The target is a sigma factor-like helix-turn-helix DNA-binding protein from an unclassified Exiguobacterium, or possibly one domain of it. The site is mostly helical, with a short stretch of loop, and mixes charged and hydrophobic side chains.

Target sequence: MSRLSTLITLDTQKAVKRLLNEIPKLRQMAGDGDIDATTLMLDINRVLVNAKLTERQRQVIDLRYVGGLTLADVGAALDVAPQVAHINEGRALNALVREFKRMTEDGDHSFVAHGKDVDA

Starting binder, a 126-residue nanobody: QVQLVESGGGLVQAGGSLRLSCAASGRGFFIDATGWFRQAPGKEREIVGAISLNGRSTYYADSVRGRVTISRDYAQNTVYLQMNSLKPEDTAVYYCAASLRVEPLEELRPGDYDYWGQGTQVTVSS

Computed backbone of the complex, before any changes:
């Protein structure tokens, strides 16, 4: 019974960013033995691998959401302008949205997409 | 899966300096910590130090504090261990390791690291 399993319609960059921002909390919960968090982290990892991100896109996502860096700091860390880091984040998020949509259509995930069945 | 490759080991005179490199490759996400460990003959593997992904947290074991620095080169996906004022007691095989855990760096034990390199020999002569 996870808050994330009841909240997620992962069809926009904004929704995916919200999920990615929860990764540190989910990792802590999984480390504490929460089975739902463990299952969700496995699904997130599968999406990240399957989205076929470029190395630069992968670096941006990792530093941004695991490392907790701002995009400016990501740019500095990768020796690129912040605008380049922003572009790569956007491209990575688009790839992730596409993969989450595929998983939802195939029923290949541990979380429930609720946006179409509930008031919204 | 992540692959870690150490380099930079070798023979050095006491009082000298050496920089070890740990290059990471592969398709791993959620790596938060990179640590350096060493193992001398007949002894247990011990932590030398660790650094967080964002570089804002570091940890150094008391036995090396003040003599080593860990840093990252994000563009090269490499972590460095700079060792100065080397002593014969620093002779060991040095390993880098990466952890998926989010715990404070000083609380991570060897069993908490998920990926390991093959090690590089450092020998400090008198």
């Amino acid at each position: 019974m996870s808050r994330l399993s009841t909240l997620i319609t992962l069809d926009t960059q904004k929704a995916v960013k919200r999920l990615l921002n929860e990764i540190p909390k989910l990792r802590q919960m999984a480390g504490d033995g929460d089975i739902d968090a463990t299952t969700l982290m496995l699904d997130i990892n599968r999406v990240l691998v399957n989205a076929k991100l470029t190395e630069r896109q992968r670096q941006v996502i990792d530093l941004r959401y695991v490392g907790g860096l701002t995009l400016a700091d990501v740019g500095a860390a990768l020796d690129v302008a912040p605008q380049v880091a922003h572009i790569n984040e956007g491209r990575a998020l688009n790839a992730l949205v596409r993969e989450f949509k595929r998983m939802t259509e195939d029923g290949d995930h541990s979380f429930v997409a609720h946006g179409k069945d509930v008031d919204a | 899966q992540v692959q870690l490759v150490e380099s930079g080991g070798g023979l050095v005179q006491a009082g000298g300096s050496l920089r070890l490199s740990c290059a990471a490759s592969g398709r791993g996400f959620f790596i938060d910590a990179t640590g350096w460990f060493r193992q001398a003959p007949g002894k247990e593997r011990e932590i030398v130090g660790a650094i967080s992904l964002n570089g804002r947290s570091t940890y150094y074991a008391d036995s090396v504090r003040g003599r080593v620095t860990i840093s990252r080169d994000y563009a090269q996906n490499t972590v460095y261990l700079q060792m100065n004022s080397l002593k014969p007691e620093d002779t060991a095989v040095y390993y880098c390791a990466a952890s998926l855990r989010v715990e404070p760096l000083e609380e991570l034990r060897p069993g908490d690291y998920d990926y390991w390199g093959q090690g590089t020999q450092v020998t400090v002569s008198s």

Numbering runs sequentially along each chain, without an antibody scheme. All structures and binding effects here were computed, not measured. Each round modified the best design so far, called the parent, and substitutions always refer to the binder.

## Round 1: L100S/V102Q

With L100S/V102Q in CDR3, predicted affinity climbed. The starting nanobody had no reliable placement, but now S100 made a backbone hydrogen bond with target R27, and Q102 rested against that arginine. Polar side chains plausibly suited this charged neighbor better than greasy ones. Both were carried forward.

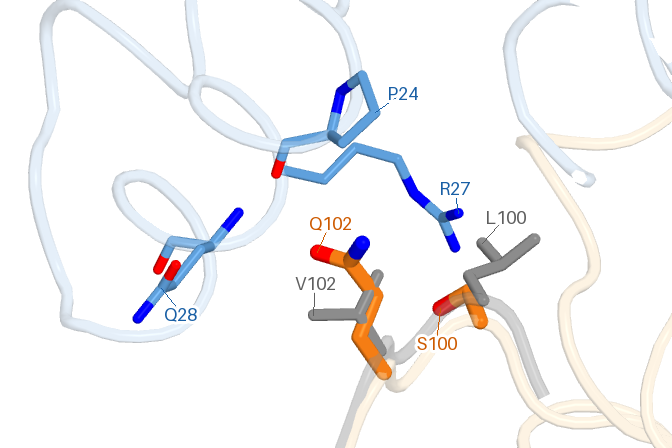
L100S/V102Q near target P24, R27 and Q28, with old side chains gray, new ones orange and target residues blue. These views use one predicted model apiece and draw its polar contacts as dashes; some don't hold up in repeat predictions, and the text doesn't count them.

## Round 2: F30E/S100R

F30E/S100R was a large predicted regression from the parent, leaving no dependable pose. F30, in CDR1, had nestled against target M41, L48 and V66. Glutamate probably fitted that hydrophobic patch poorly, while R100 may have repelled target R27.

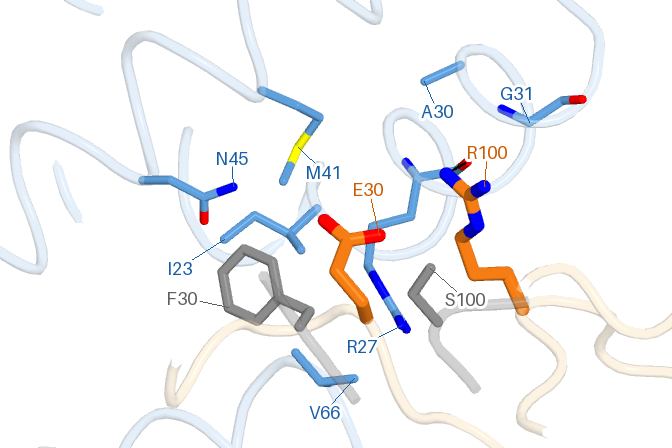
F30E/S100R with target I23, R27, M41, N45 and V66.

## Round 3: D32E/Q102V

For D32E/Q102V, the affinity prediction pointed down. D32, in CDR1, had formed a salt bridge with target R27, whereas the longer glutamate only grazed target V66. Valine at 102 also left the arginine, merely brushing target P24 and Q28.

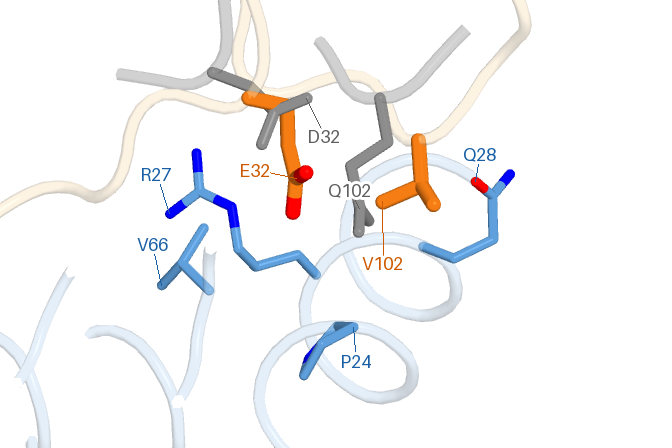
D32E/Q102V with target P24, R27, Q28 and V66.

## Round 4: F29L/D32Y

Carrying F29L/D32Y, the binder was predicted to bind worse than the parent. The pose shifted. CDR1's F29 had touched target L42 and N45, but leucine found no lasting partner. Uncharged Y32 gave up the salt bridge and lay against target D119.

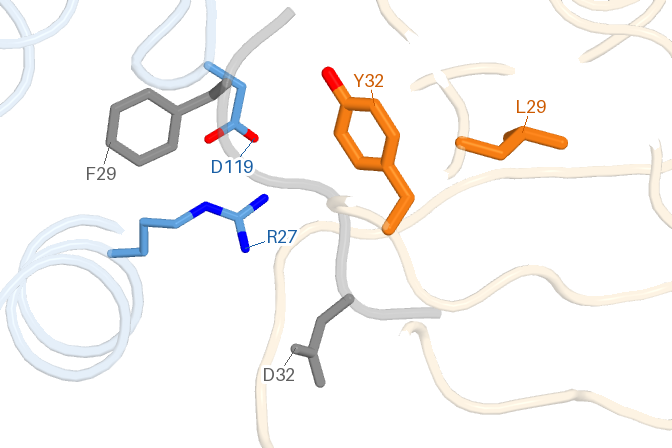
F29L/D32Y with target R27 and D119, the old binder overlaid on the new pose.

## Round 5: G26I/F29Y

Applied to the parent, G26I/F29Y strongly favored predicted binding. Y29 traded phenylalanine's contacts for a backbone hydrogen bond with target R58, and Q102 gained one to the backbone of target P24. Position 26 had no steady contact before or after, so any contribution was probably indirect, perhaps through stiffening CDR1. This became the parent.

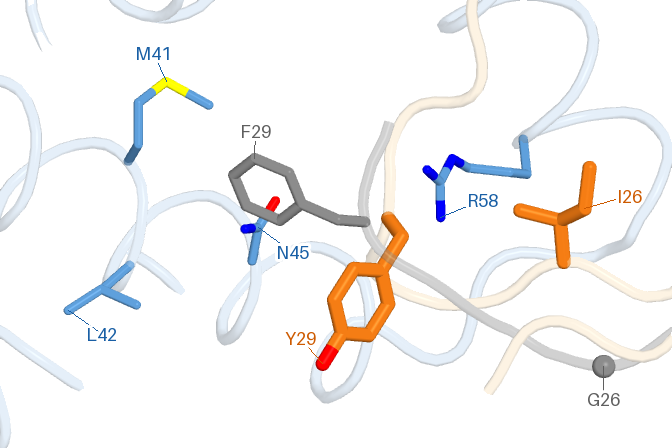
G26I/F29Y with target M41, L42, N45 and R58.

## Round 6: D32Q/L53M

With D32Q/L53M, modelled affinity fell sharply. Glutamine stayed beside target R27 but lacked the charge for a salt bridge. In CDR2, L53 had sat against target D62, L63 and V66, and the more flexible methionine missed V66.

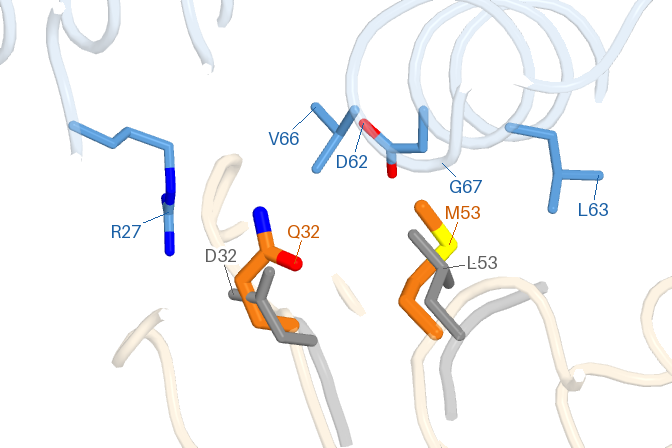
D32Q/L53M with target R27, D62, L63 and V66.

## Round 7: D32L/Q102Y

D32L/Q102Y marked a steep predicted decline, and the binder could not be placed reliably. Leucine removed the charge facing target R27, while tyrosine replaced the amide that probably reached target P24's backbone.

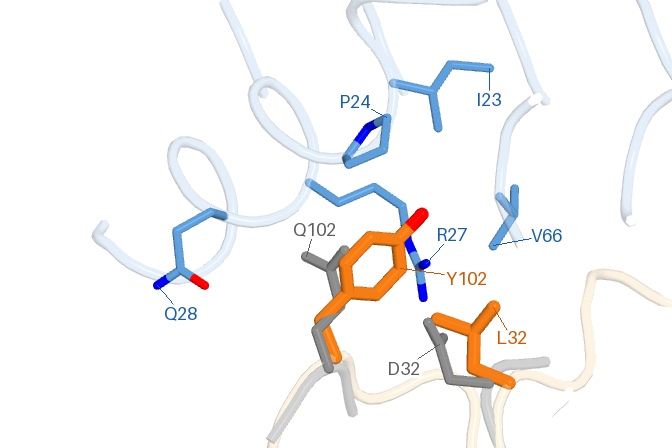
D32L/Q102Y overlaid on the parent's pose, with target P24, R27 and Q28.

## Round 8: G28T/F30I

The prediction for G28T/F30I went far down. Isoleucine kept target L48 and V66 and added a backbone hydrogen bond with target N45, but lost the ring's reach to target I23, R27 and M41. T28, like the glycine, only skimmed the surface.

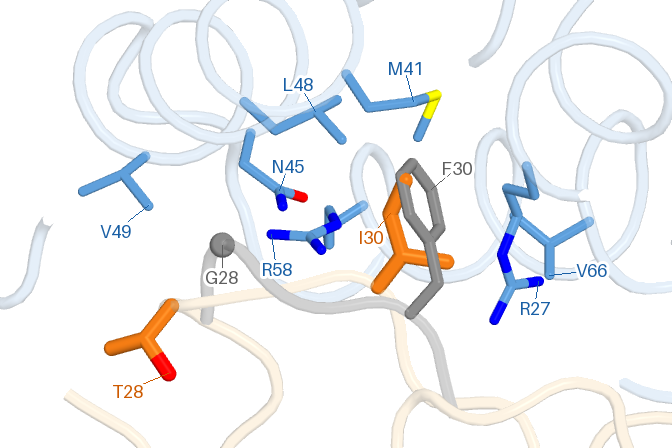
G28T/F30I with target R27, M41, N45, L48, V49 and V66.

## Round 9: F30W/D32E

Bearing F30W/D32E, the binder was expected to bind far worse than the parent. Yet tryptophan retained phenylalanine's partners and added a hydrogen bond to target N45, and E32 preserved the salt bridge. The contacts did not explain the loss.

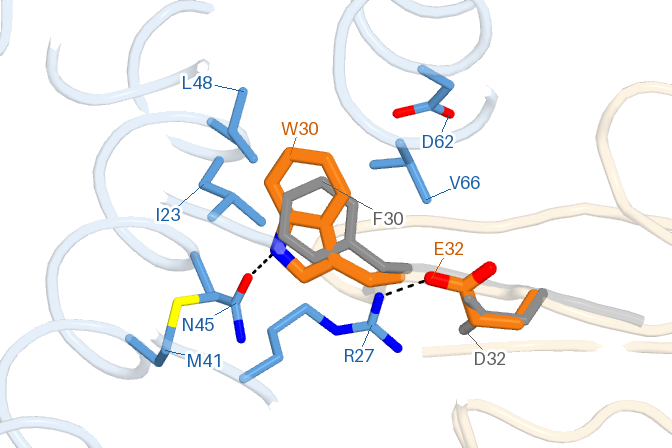
F30W/D32E with target I23, R27, M41, N45, L48 and V66.

## Round 10: Y29F/L53F

Y29F/L53F strongly disfavored predicted binding. F29 kept the backbone bond with target R58. F53 touched target G67 instead of V66, and framework residue Y74 lost target L78, suggesting that the bulkier ring disturbed the local fit.

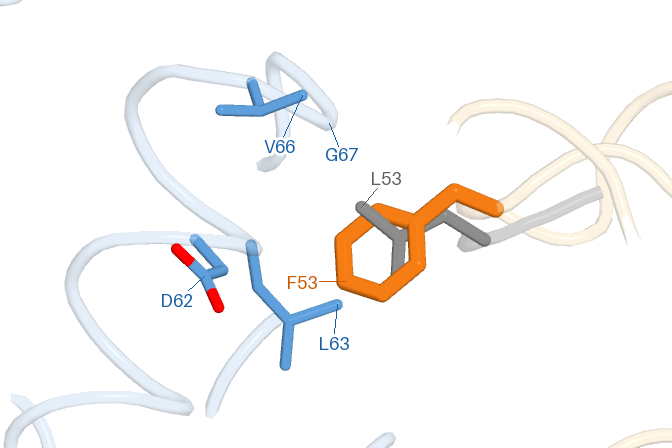
L53F with target D62, L63, V66 and G67.

## Round 11: G28T/Q102D

With G28T/Q102D, predicted affinity slipped. Aspartate stayed against target R27 without forming a salt bridge and, lacking glutamine's amide, lost the bond to target P24. T28 remained peripheral, but neighboring Y29 lost its bond with target R58.

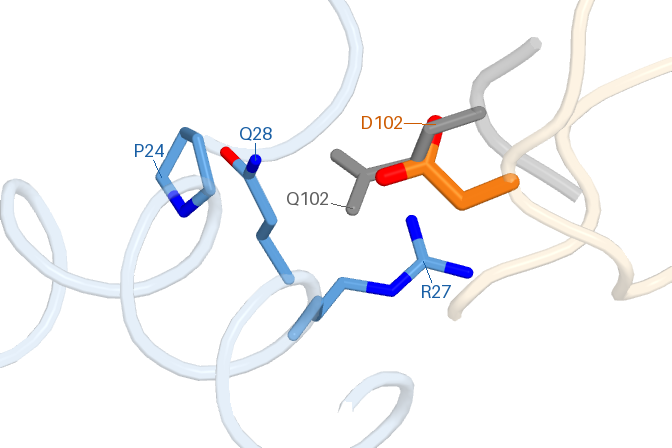
Q102D with target P24, R27 and Q28.

## Round 12: D32H/R56E

D32H/R56E was a major step back in computed binding. CDR2's R56 had lain along target L69 and paired with target D73; glutamate reversed that charge and hardly reached L69. Histidine only brushed target R27, so both positions lost their salt bridges.

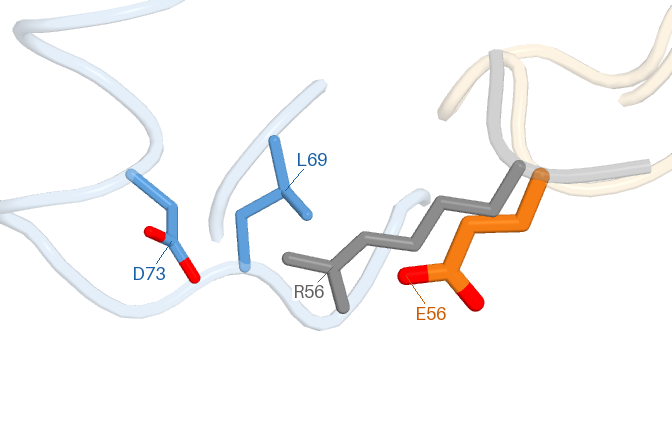
R56E with target L69 and D73.

## Round 13: N54V/R56E

For N54V/R56E, predicted affinity dropped steeply, with no trustworthy pose. N54, in CDR2, had hydrogen-bonded to target G67's backbone, which valine's side chain cannot do. E56 again probably set like charges against each other at target D73.

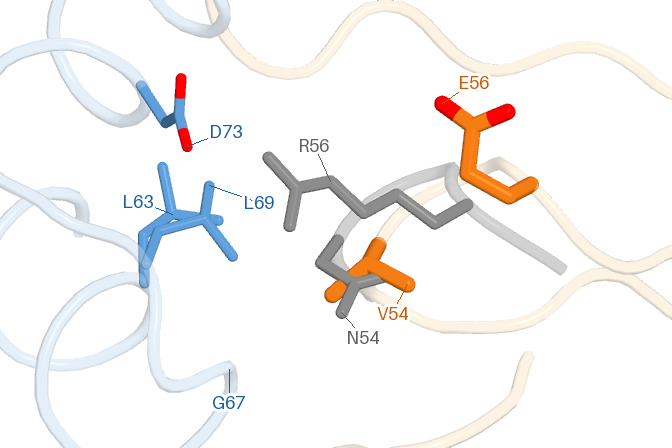
N54V/R56E with target G67, L69 and D73.

## Round 14: F30L/L53K

Carrying F30L/L53K, the binder was predicted to bind far worse, and its placement became uncertain. Leucine shrank the side chain in the hydrophobic patch, while lysine brought charge to where L53 had met target L63 and V66. Either could have been responsible.

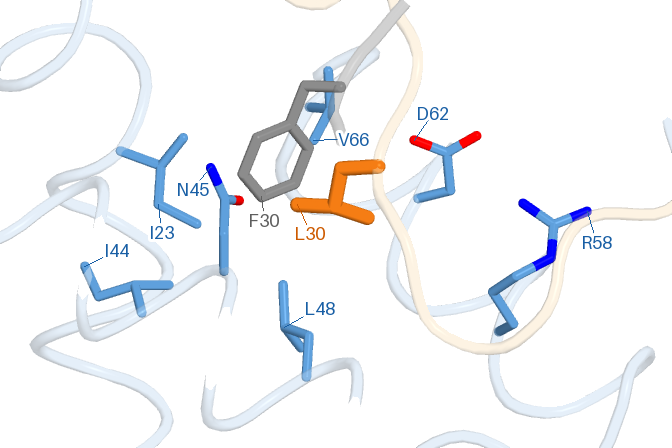
F30L with target I23, N45, L48 and V66.

## Round 15: Y29F/S100R

Applied to the parent, Y29F/S100R heavily disfavored modelled binding. Both positions kept their backbone bonds, and F29 added contact with target N45, so the contacts offered no explanation. Repulsion between R100 and target R27 remained a possibility.

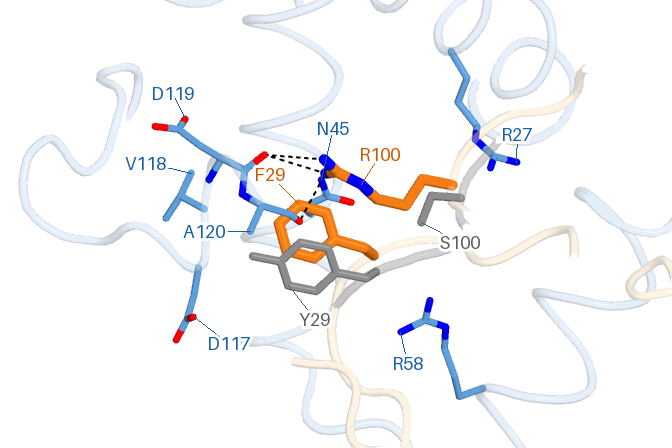
Y29F/S100R with target R27, N45 and R58.

## Round 16: Y29A/F30L

With Y29A/F30L, predicted affinity rose. Alanine kept the backbone bond with target R58, which evidently needed no ring, and the binder's own R27 gained another. L30 lost target I23, M41 and L48 but held target R27 and V66, adding a backbone bond with that arginine. Smaller side chains perhaps let CDR1 settle closer. Leucine's acceptability here cast suspicion on L53K in round 14, although position 29 also differed. This became the parent.

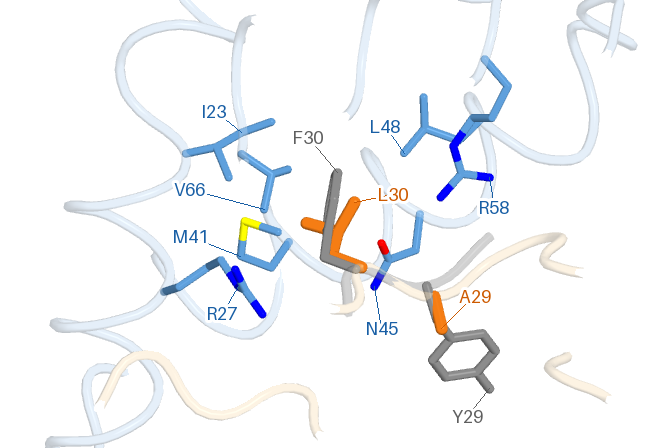
Y29A/F30L with target R27, M41, L48, R58 and V66.

## Round 17: I31W/S100T

I31W/S100T was a large predicted regression. In CDR1, W31 grazed the target much as isoleucine had, and T100 kept its backbone bond. However, D32 lost its salt bridge and L30 its side-chain contact with target R27, suggesting that added bulk had displaced the loop.

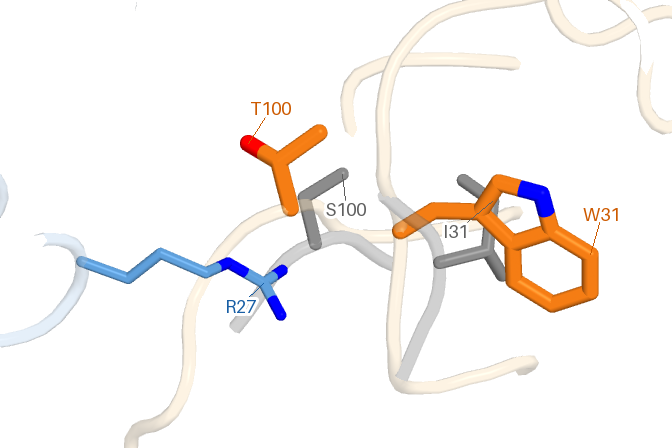
I31W/S100T beside target R27.

## Round 18: G28A/D32P

For G28A/D32P, the affinity prediction went sharply down, and no credible pose emerged. Proline removed the charge that paired with target R27. G28 had only skimmed target N45, V49 and R58, but both substitutions restricted the backbone, possibly distorting CDR1.

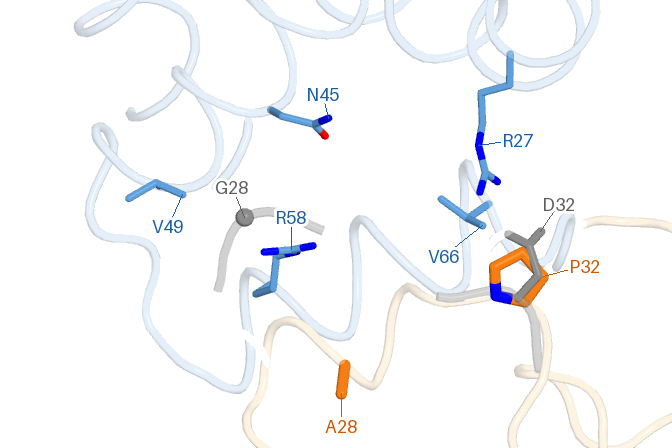
G28A/D32P overlaid on the parent's pose, with target R27, N45, V49 and R58.

## What this target wants

The best design came from round 16 and carried G26I/F29A/F30L/L100S/V102Q. It had a confidently modelled interface and was predicted to bind far better than the start.

Final binder: QVQLVESGGGLVQAGGSLRLSCAASIRGALIDATGWFRQAPGKEREIVGAISLNGRSTYYADSVRGRVTISRDYAQNTVYLQMNSLKPEDTAVYYCAASSRQEPLEELRPGDYDYWGQGTQVTVSS

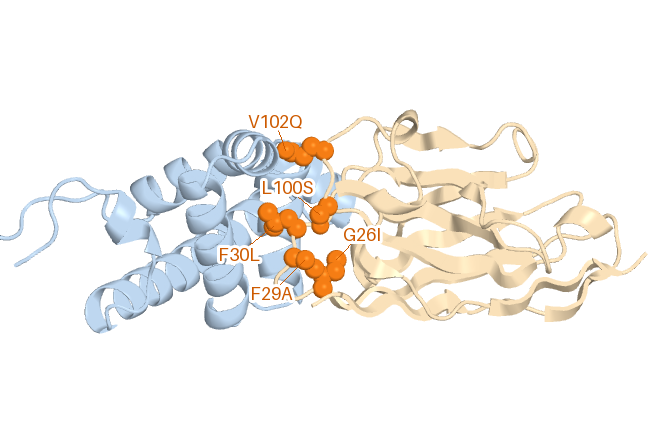
The final complex, with the target pale blue, the binder pale orange and side chains that differ from the start as orange spheres.

Substitutions always came in pairs, so individual preferences remain inferences. The predictions favored surrounding target R27 with aspartate at 32 for a salt bridge, a small serine at 100 and glutamine at 102, which also reached target P24. In CDR1, they favored backbone bonds from binder positions 27 and 29 to target R58, and leucine at 30, paired with alanine at 29, against target V66.

In CDR2, they favored leucine at 53 against target L63 and V66, asparagine at 54 for target G67's backbone, and a positive arginine at 56 for target D73. Framework residues Y74 and N77, never varied, completed the interface at target Q59, L63, A77, L78 and E55.

The predictions argued against replacing D32 or G28, putting charge at 30 or 53, making 56 acidic, and adding bulk at 31 or 100.